# Designing an antibody Fv against a Eubacteriales poly(A) polymerase

The target was a poly(A) polymerase from Eubacteriales, possibly a single domain of it. The site was a largely hydrophobic helical surface bordered by strands and loops.

Target sequence: MTLTSHTDFAAFLEAVQQCRGEVLFCTREGDKLNLKSTLSKYLFAALAGNEELLRKGKIVCQFPQDEEKLTHILSASM

Starting Fv: VH: QITLKESGPTLVKPTQTLTLTCSFSGFSLSTDDLGLGWIRQPPGKALEWLALIDADDVAFHTTSLKTRLTISKDTSKNQVVLTMTNMDPVDTATYYCARFDIDLARLTATFSIWGQGTTVTVSS VL: ELVLTQPPSVSAAPGQKVTISCSGSSSNIGSVSVSWYQQLPGTAPKLLIYDNNKRPSGIPDRFSGSKSGTSATLGITGLQTGDEADYYCGTLDASLFNTVFGGGTELTVL

Folding the sequences together gives this model.
Amino acid sequence: MTLTSHTDFAAFLEAVQQCRGEVLFCTREGDKLNLKSTLSKYLFAALAGNEELLRKGKIVCQFPQDEEKLTHILSASM
Amino acid sequence: QITLKESGPTLVKPTQTLTLTCSFSGFSLSTDDLGLGWIRQPPGKALEWLALIDADDVAFHTTSLKTRLTISKDTSKNQVVLTMTNMDPVDTATYYCARFDIDLARLTATFSIWGQGTTVTVSS
Amino acid sequence: ELVLTQPPSVSAAPGQKVTISCSGSSSNIGSVSVSWYQQLPGTAPKLLIYDNNKRPSGIPDRFSGSKSGTSATLGITGLQTGDEADYYCGTLDASLFNTVFGGGTELTVL
């Protein structure tokens, strides 16, 4: 799943914290940012102002239940 | 009172592996808003960030040295360890550890407290 | 190829004012807060300014910081000979996923 500059990032990161498993922001270049880490959340919040960087990656969940929860948040922000 | 102290060898031969330990007190790396990083400074040159580890054991490394660096923490000993492989004379520097403070609510991050540094010379 | 660019040196007389610039990009200074560090000769760096313009306890108000666009500025008024040091800006870079420092500025008080 992918994010846009219209995403409510505070609500999204709060939902990520409630997930059971890992939630990663993954790029095609192989970078992986664990969104449950405080520093990673900080870096991700800084990314939120840059649509180009947001499009270079996708959200990957360890568990399908977590993916459904986050998909709900992303849909609501459209 | 918050303290950080670097320890390790002061002389290393080329190709050897450097292991540096940062021992800290007065805070815990189990909180979500703290990390600990390593910064080096060659004689007469600028600061160079090397690596950072946060409370969740997520590590970050400077791109140019990523394959040579490992950073880990031992919370039972209040220590963070930096390992740097294949040392070269150009790696001669003072190595600092520093606490990294993160505040998500304010979107701030900074190296708030620095150790005194340890000088490592790489020479045959 | 520095990510953050600072002048290599600045100088002014005691009692005068000086500014030190730090130029970055939208992925760092334009997106995240800036810190400044003072390194007195022969000592470790110490935090001087954080969150663009805030002073830690013990830093006098003649030190100030500001940020505009992709640039940050450290201001020092009432210069004293004890202010002779190297000054570094630092921030996070969201495109590199790491921390970055400027090249440093040597302040001389003449």

All structures were computed, and each effect on binding was judged from a model's assessment of the predicted interface rather than measured. Numbering runs sequentially along each chain, not by an antibody scheme. Binder residues are labelled heavy or light.

In the starting model, heavy CDR2 lay against target S37, T38 and L39, heavy CDR3 gathered around target Y42, and light CDR3 reached target L43, A46, L47 and L53. Each design was made from the incumbent, the best so far, and compared with it. Substitutions were carried forward only when a design became the incumbent.

1. The heavy chain received D to R at position 54 and V to I at position 58. Heavy D54 had hydrogen-bonded to target S37, and heavy V58 had rested against the same serine. Predicted affinity fell, and the model could not place the binder reliably. A long, positive arginine probably suited this spot less than a short hydrogen-bond acceptor, though the isoleucine may have contributed.

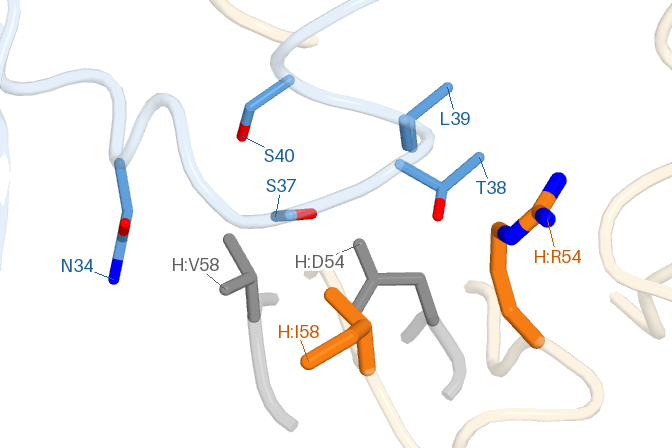
Heavy D to R at 54 and V to I at 58 near target N34 and S37 to S40, with old side chains gray, new ones orange and target residues blue. These views use one predicted model apiece and draw its polar contacts as dashes; some don't hold up in repeat predictions, and the text doesn't count them.

2. This design combined heavy F to T at position 60 with light V to T at position 32 and S to P at position 33. Heavy F60 had contacted target L33, L39 and L43, while light V32 and, faintly, light S33 had met target Y42. The prediction was essentially unchanged. Heavy T60 only grazed target L43, light T32 met target A46, and light P33 had no lasting contact. Heavy D54 gained packing and a backbone hydrogen bond with target L39, perhaps offsetting the losses.

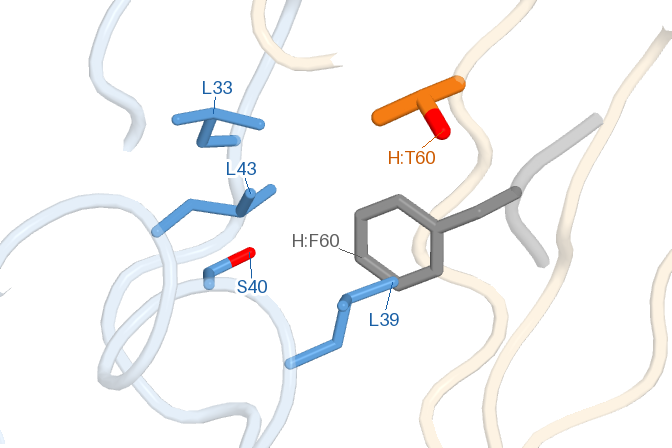
Heavy F to T at 60, with target L33, L39, S40 and L43.

3. Heavy A to F at position 109 was paired with light S to A at position 31. The old residues had touched target Y42 and A46, respectively. Predicted affinity held level. Heavy F109 reached both target L39 and Y42, but light L92 lost target L39 and light A31 only brushed target A46. The ring apparently fitted by trading one contact for another.

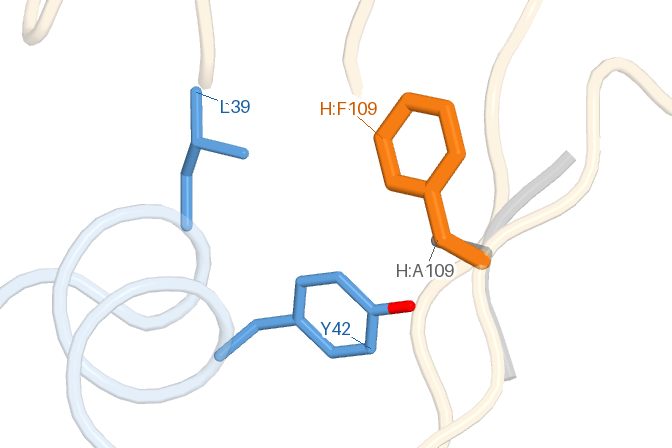
Heavy A to F at 109, beside target L39 and Y42.

4. The substitutions were heavy L to T at position 104, light S to G at position 95 and light F to L at position 97. Heavy L104 had covered target T38, K41 and Y42, light S95 had met target L53, and light F97 had met target D31 and L47. The calculation showed no clear preference. Heavy T104 kept target Y42, light G95 skimmed target L53, and light L97 settled against target L33. The lost contacts therefore seemed dispensable.

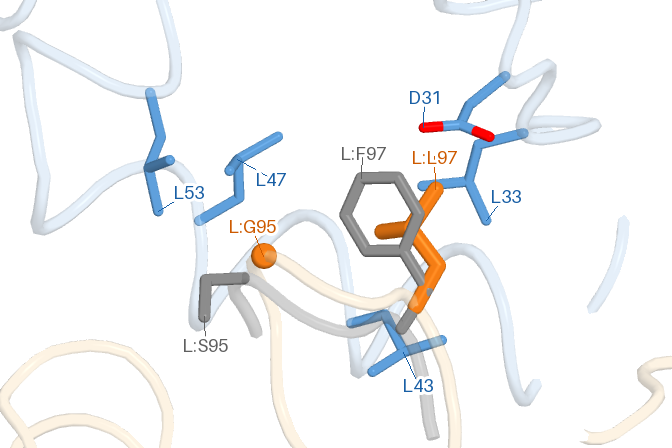
Light F to L at 97 and S to G at 95, with target D31, L33, L43, L47 and L53.

5. The heavy chain took D to Y at position 54, F to R at position 100 and L to Y at position 104. Heavy D54 had bonded to target S37, heavy F100 had touched target L39, and heavy L104 had spanned target T38, K41 and Y42. The calculation disfavored the design, and no dependable pose emerged. Losing the aspartate or burying a charge beside a leucine could each explain this.

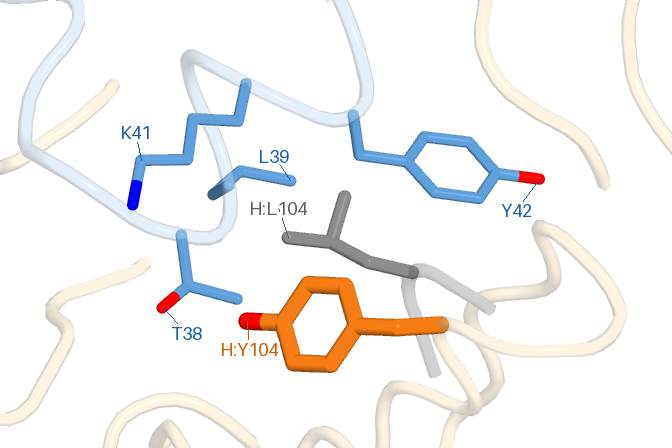
Heavy L to Y at 104, with target T38, L39, K41 and Y42.

6. Heavy D to E at position 54 came with light S to Y at position 33 and D to R at position 93. Heavy D54 had bonded to target S37, whereas light S33 and D93 had only grazed target Y42 and L43, respectively. The combination was predicted to weaken binding and left the pose uncertain. Glutamate keeps the charge but adds a methylene, so length may have mattered, although either bulky light substitution could also have been responsible.

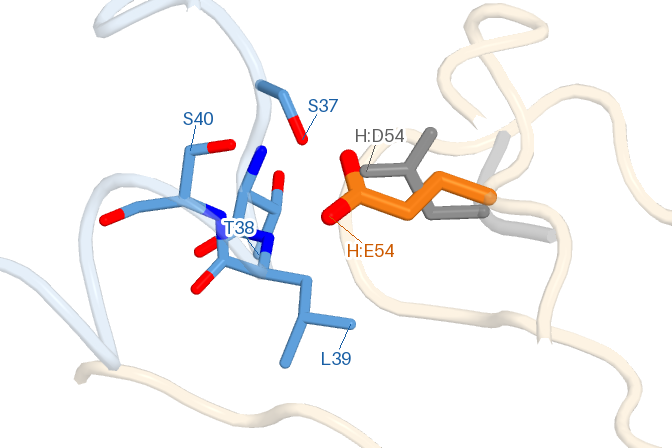
Heavy D to E at 54, near target S37, T38, L39 and S40.

7. Heavy T to S at position 110 and light P to A at position 56 replaced residues with no persistent target contact. The design came out ahead in the prediction and became the incumbent. Neither new residue engaged the target. Heavy D54 gained packing and a backbone hydrogen bond with target L39, while heavy L107 lost its backbone bond to target Y42 and light L92 left target L39. The same shifts had brought no gain in design 2, so the contacts did not explain this result.

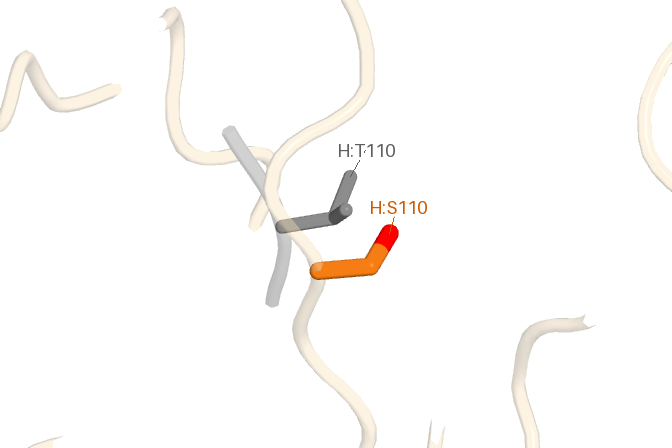
Heavy T to S at 110, with no target residue close enough to draw.

8. Heavy A to Y at position 109 joined light S to R at position 31 and F to Y at position 97. Heavy A109 had lain against target Y42, light S31 had brushed target A46, and light F97 had contacted target D31 and L33. The modelled interface deteriorated, with no trustworthy placement of the binder. Every side chain had grown, making crowding a plausible cause.

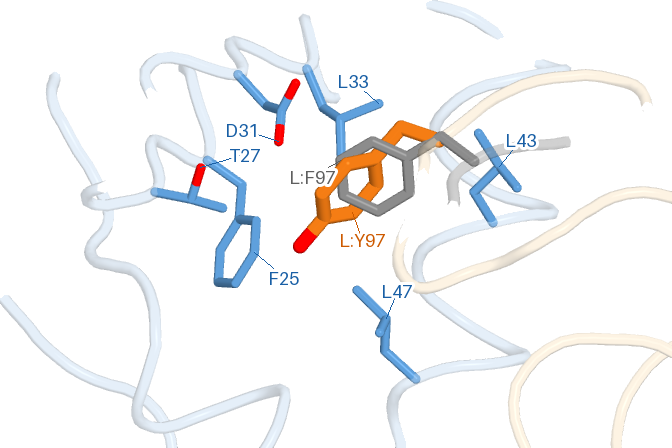
Light F to Y at 97, among target F25, T27, D31, L33, L43 and L47.

9. Light F to Y at position 97 was next paired with heavy L to M at position 52. Light F97 had touched target D31 and L33, and heavy L52 had touched target L39. Predicted affinity stayed about the same. Heavy M52 preserved the hydrophobic contact, and light Y97 lay against target D31 and L47. This tolerance suggested that heavy Y109 or light R31 lay behind the decline in design 8.

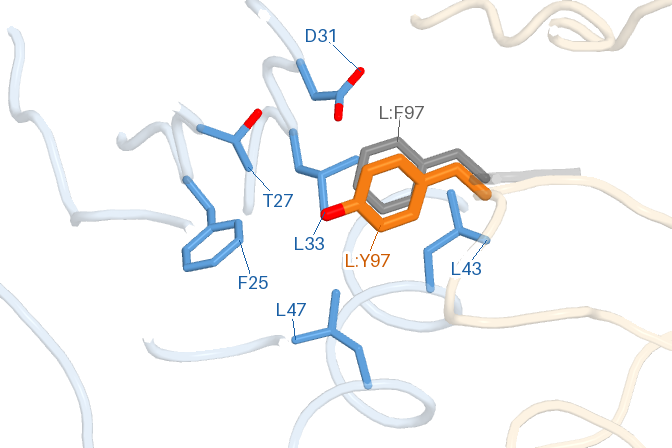
Light F to Y at 97, with target F25, T27, D31, L33, L43 and L47.

10. This design carried heavy D to P at position 32, heavy T to A at position 108 and light A to V at position 94. Heavy D32 had bonded through its backbone to target T38, heavy T108 had skimmed target Y42, and light A94 had met target A46 and L47. It finished level with the incumbent in the prediction. Heavy P32 kept the bond, which apparently did not need aspartate, and heavy A108 remained marginal. Light V94 exchanged target A46 for L43, probably an even hydrophobic trade.

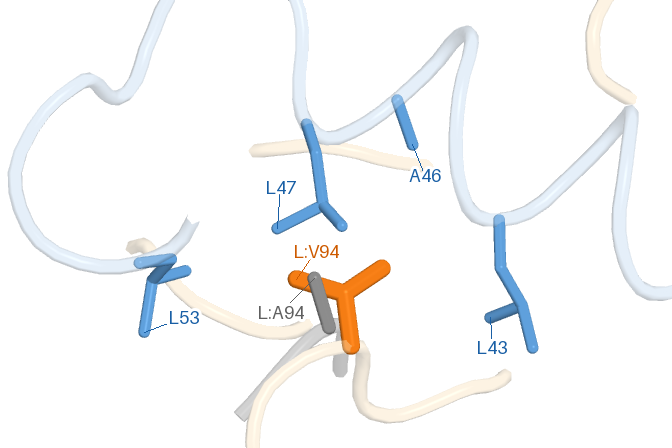
Light A to V at 94, facing target L43, A46, L47 and L53.

11. Heavy D to L at position 54 and F to H at position 60 accompanied light S to R at position 27. Heavy D54 had bonded to target S37 and the L39 backbone, heavy F60 had covered target L33, L39 and L43, and light S27 had grazed target L53. The design came out behind in the prediction. Heavy L54 merely leaned on target T38, and heavy H60 kept only target L39. Leucine's side chain cannot hydrogen-bond, a loss that probably outweighed a new salt bridge from light R27 to target D31.

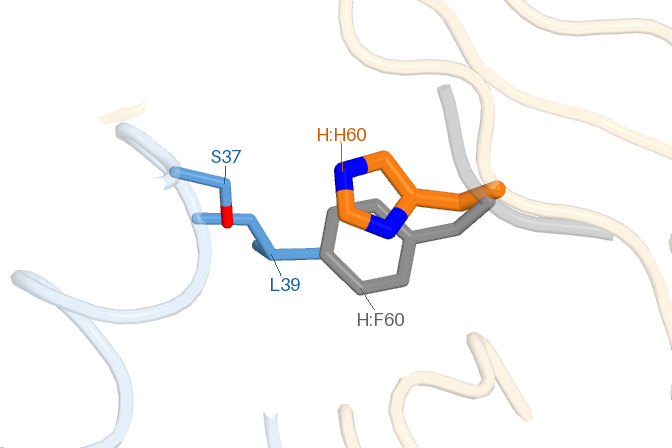
Heavy F to H at 60, with target S37 and L39.

12. The substitutions were heavy D to R at position 33, heavy I to V at position 102 and light V to P at position 32. Heavy D33 had brushed target T38, heavy I102 had spanned target T38, L39 and Y42, and light V32 had met target Y42 and A46. Predicted affinity fell. Heavy R33 found no stable partner, heavy V102 no longer reached target L39, and light P32 scarcely met target Y42. Thinner hydrophobic packing was a likely cause, though no substitution was isolated.

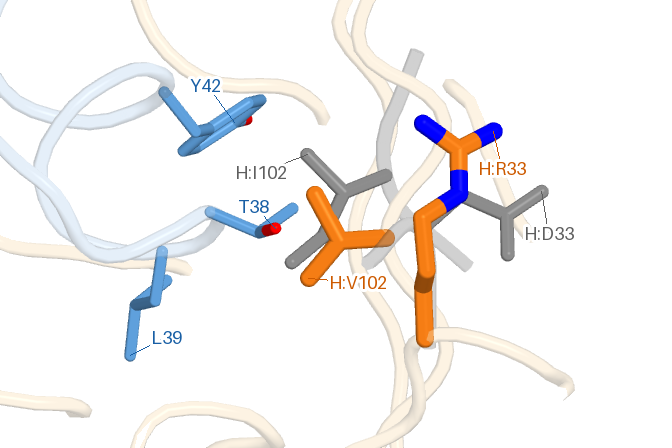
Heavy I to V at 102 and D to R at 33, near target T38, L39 and Y42.

13. Heavy V to M at position 58 and T to Y at position 108 came with light V to T at position 32. Heavy V58 had touched target S37, heavy T108 had grazed target Y42, and light V32 had contacted target Y42 and A46. The modelled interface improved, making this the incumbent. Heavy M58 stretched across target L33, N34 and S37, heavy Y108 stayed peripheral, and light T32 kept target Y42. The unchanged light S33 gained backbone and side-chain hydrogen bonds to that tyrosine. Both these bonds and methionine's flexible reach toward the strand may have helped.

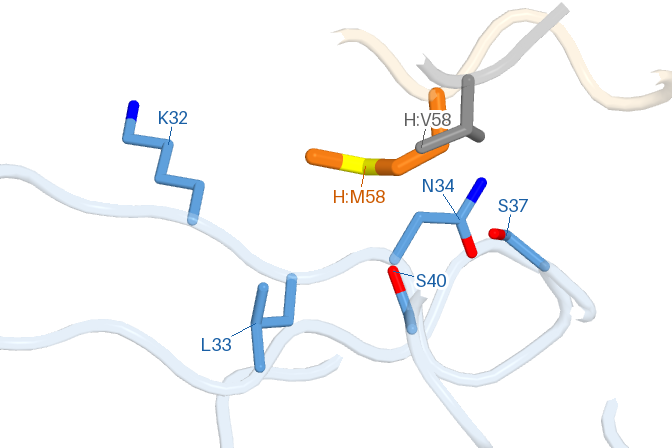
Heavy V to M at 58, alongside target K32, L33, N34, S37 and S40.

14. Heavy D to P at position 32 and F to Y at position 100 were combined with light F to L at position 97. The heavy D32 backbone had bonded to target T38, heavy F100 had skimmed target L39, and light F97 had contacted target T27, D31, L33 and L47. Predicted binding hardly moved. Both heavy contacts persisted, and light L97 met target D31, L33 and L43. As in design 4, a hydrophobic side chain seemed sufficient there without a ring.

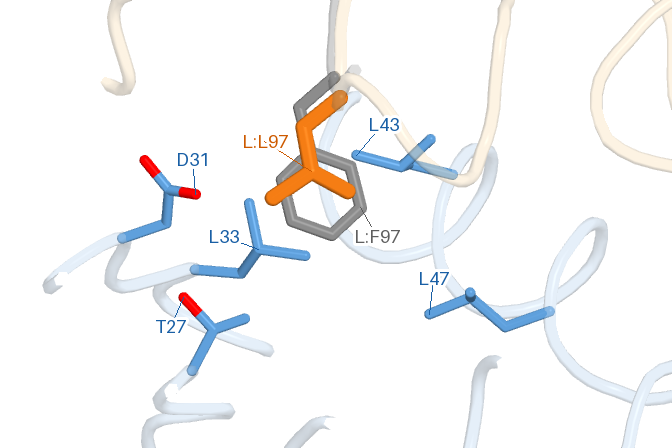
Light F to L at 97, among target T27, D31, L33, L43 and L47.

15. This design made heavy D to G at position 33, heavy F to T at position 60 and light L to T at position 96. Heavy D33 had brushed target T38, heavy F60 had covered target L33, L39 and L43, and light L96 had lacked a regular partner. The calculation favored it, and it became the incumbent. Heavy G33, heavy T60 and light T96 only grazed target T38, L39 and D31, respectively. Heavy D54 gained a bond to the target T38 backbone as heavy D32 lost its bond to that residue. Smaller side chains may have let the loops settle, but their own contacts did not explain the gain.

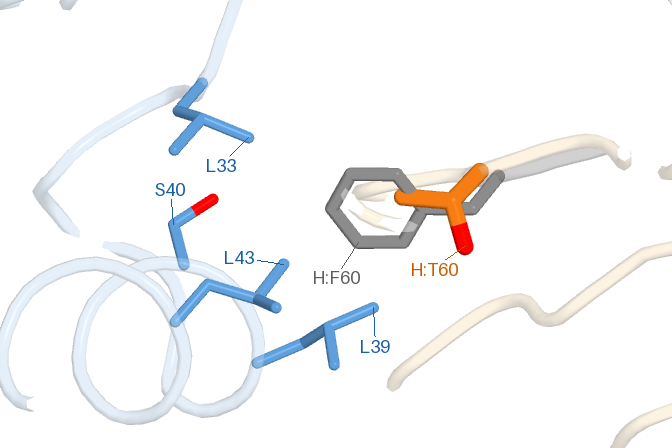
Heavy F to T at 60, near target L33, L39, S40 and L43.

16. Heavy G to Y at position 33 was paired with light S to M at position 33. The glycine had skimmed target T38, and the serine had hydrogen-bonded to target Y42. The pair was predicted to weaken binding. Heavy Y33 still only brushed target T38, light M33 had no lasting contact, and heavy D56 lost its bond to the target T38 backbone. The missing hydrogen bonds probably mattered: when design 2 replaced light S33 without penalty, its bonds had not yet formed.

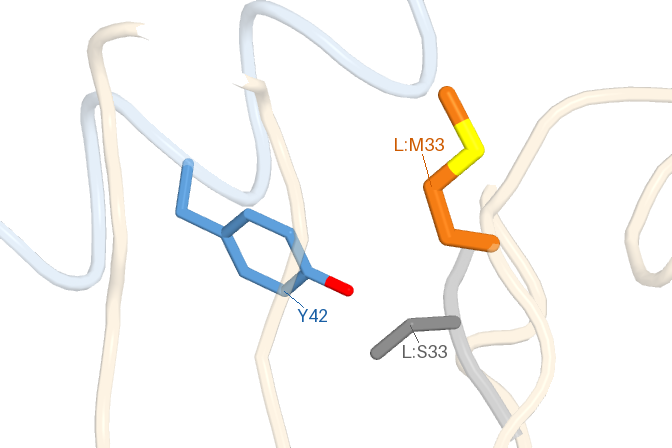
Light S to M at 33, beside target Y42.

17. Heavy A to E at position 105 came with light A to V at position 94. Heavy A105 had made no consistent contact, and light A94 had touched target A46. The calculation rated the design about equal to the incumbent. Heavy E105 stayed unengaged, while light V94 added target L47 just as light F97 lost it, suggesting that packing was merely redistributed.

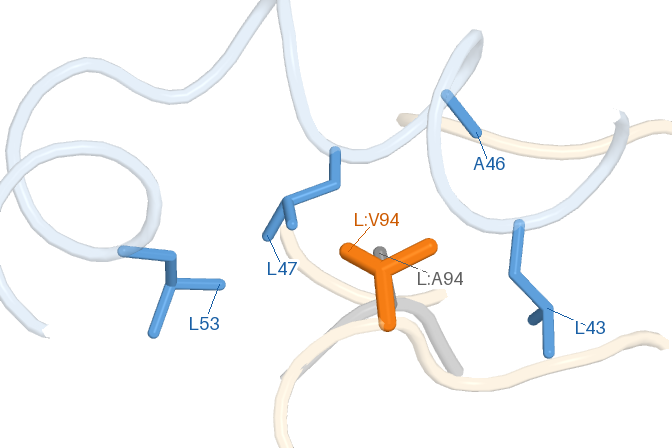
Light A to V at 94, with target L43, A46, L47 and L53.

18. The heavy chain received M to V at position 58 and A to G at position 109. Heavy M58 had spanned target L33, N34 and S37, and heavy A109 had rested on target Y42. The modelled interface deteriorated. Heavy V58 reached only target S37, and heavy G109 exchanged packing for a backbone bond to target Y42. Heavy D54 and D56 lost their bonds to the target T38 backbone, and light S33 its backbone bond to target Y42. This fitted a role for methionine's reach, although glycine may also have loosened heavy CDR3.

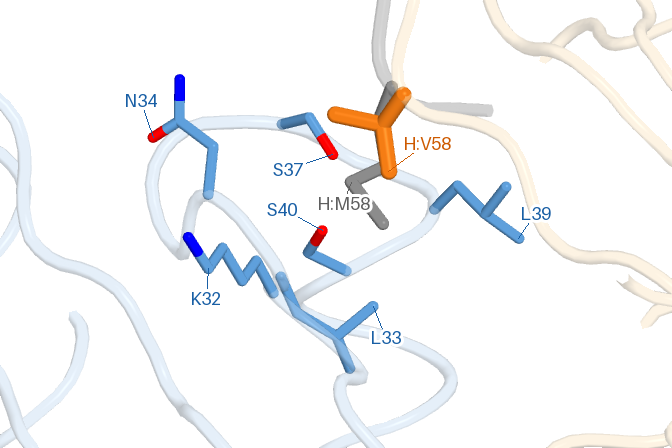
Heavy M to V at 58, with target K32, L33, N34, S37, L39 and S40.

Design 15 was the best overall and came out far ahead of the start in the prediction, with moderate confidence in its modelled interface. From designs 7, 13 and 15 it carried heavy G33, M58, T60, Y108 and S110, and light T32, A56 and T96.

Final Fv: VH: QITLKESGPTLVKPTQTLTLTCSFSGFSLSTDGLGLGWIRQPPGKALEWLALIDADDMATHTTSLKTRLTISKDTSKNQVVLTMTNMDPVDTATYYCARFDIDLARLYASFSIWGQGTTVTVSS VL: ELVLTQPPSVSAAPGQKVTISCSGSSSNIGSTSVSWYQQLPGTAPKLLIYDNNKRASGIPDRFSGSKSGTSATLGITGLQTGDEADYYCGTLDASTFNTVFGGGTELTVL

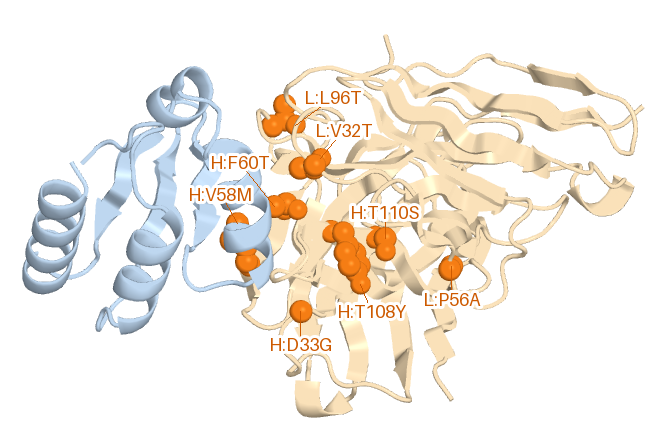
The final complex, with the target pale blue, the binder pale orange and side chains that differ from the start as orange spheres.

Against this target, the predictions favored short hydrogen-bond acceptors facing target S37 to L39, supplied by heavy D54 and D56, with a long, flexible hydrophobic residue at heavy 58 reaching target L33 and N34. Around target Y42, they favored nonpolar packing from heavy I102 and A109 and a small hydrogen-bonding serine at light 33. Light L92, A94 and F97 covered the adjoining hydrophobic surface, where leucine or tyrosine also served at light 97. Heavy K66 added a salt bridge to target D31, and heavy 60 needed no aromatic ring.

The calculation disfavored every design that replaced heavy D54, put a bulky residue at position 33 of either chain, or shortened heavy I102 or M58. Because substitutions always came in groups, these are inferences about what to avoid. Overall, the predictions favored preserving the hydrogen bonds around target T38 and Y42 over simply adding bulk.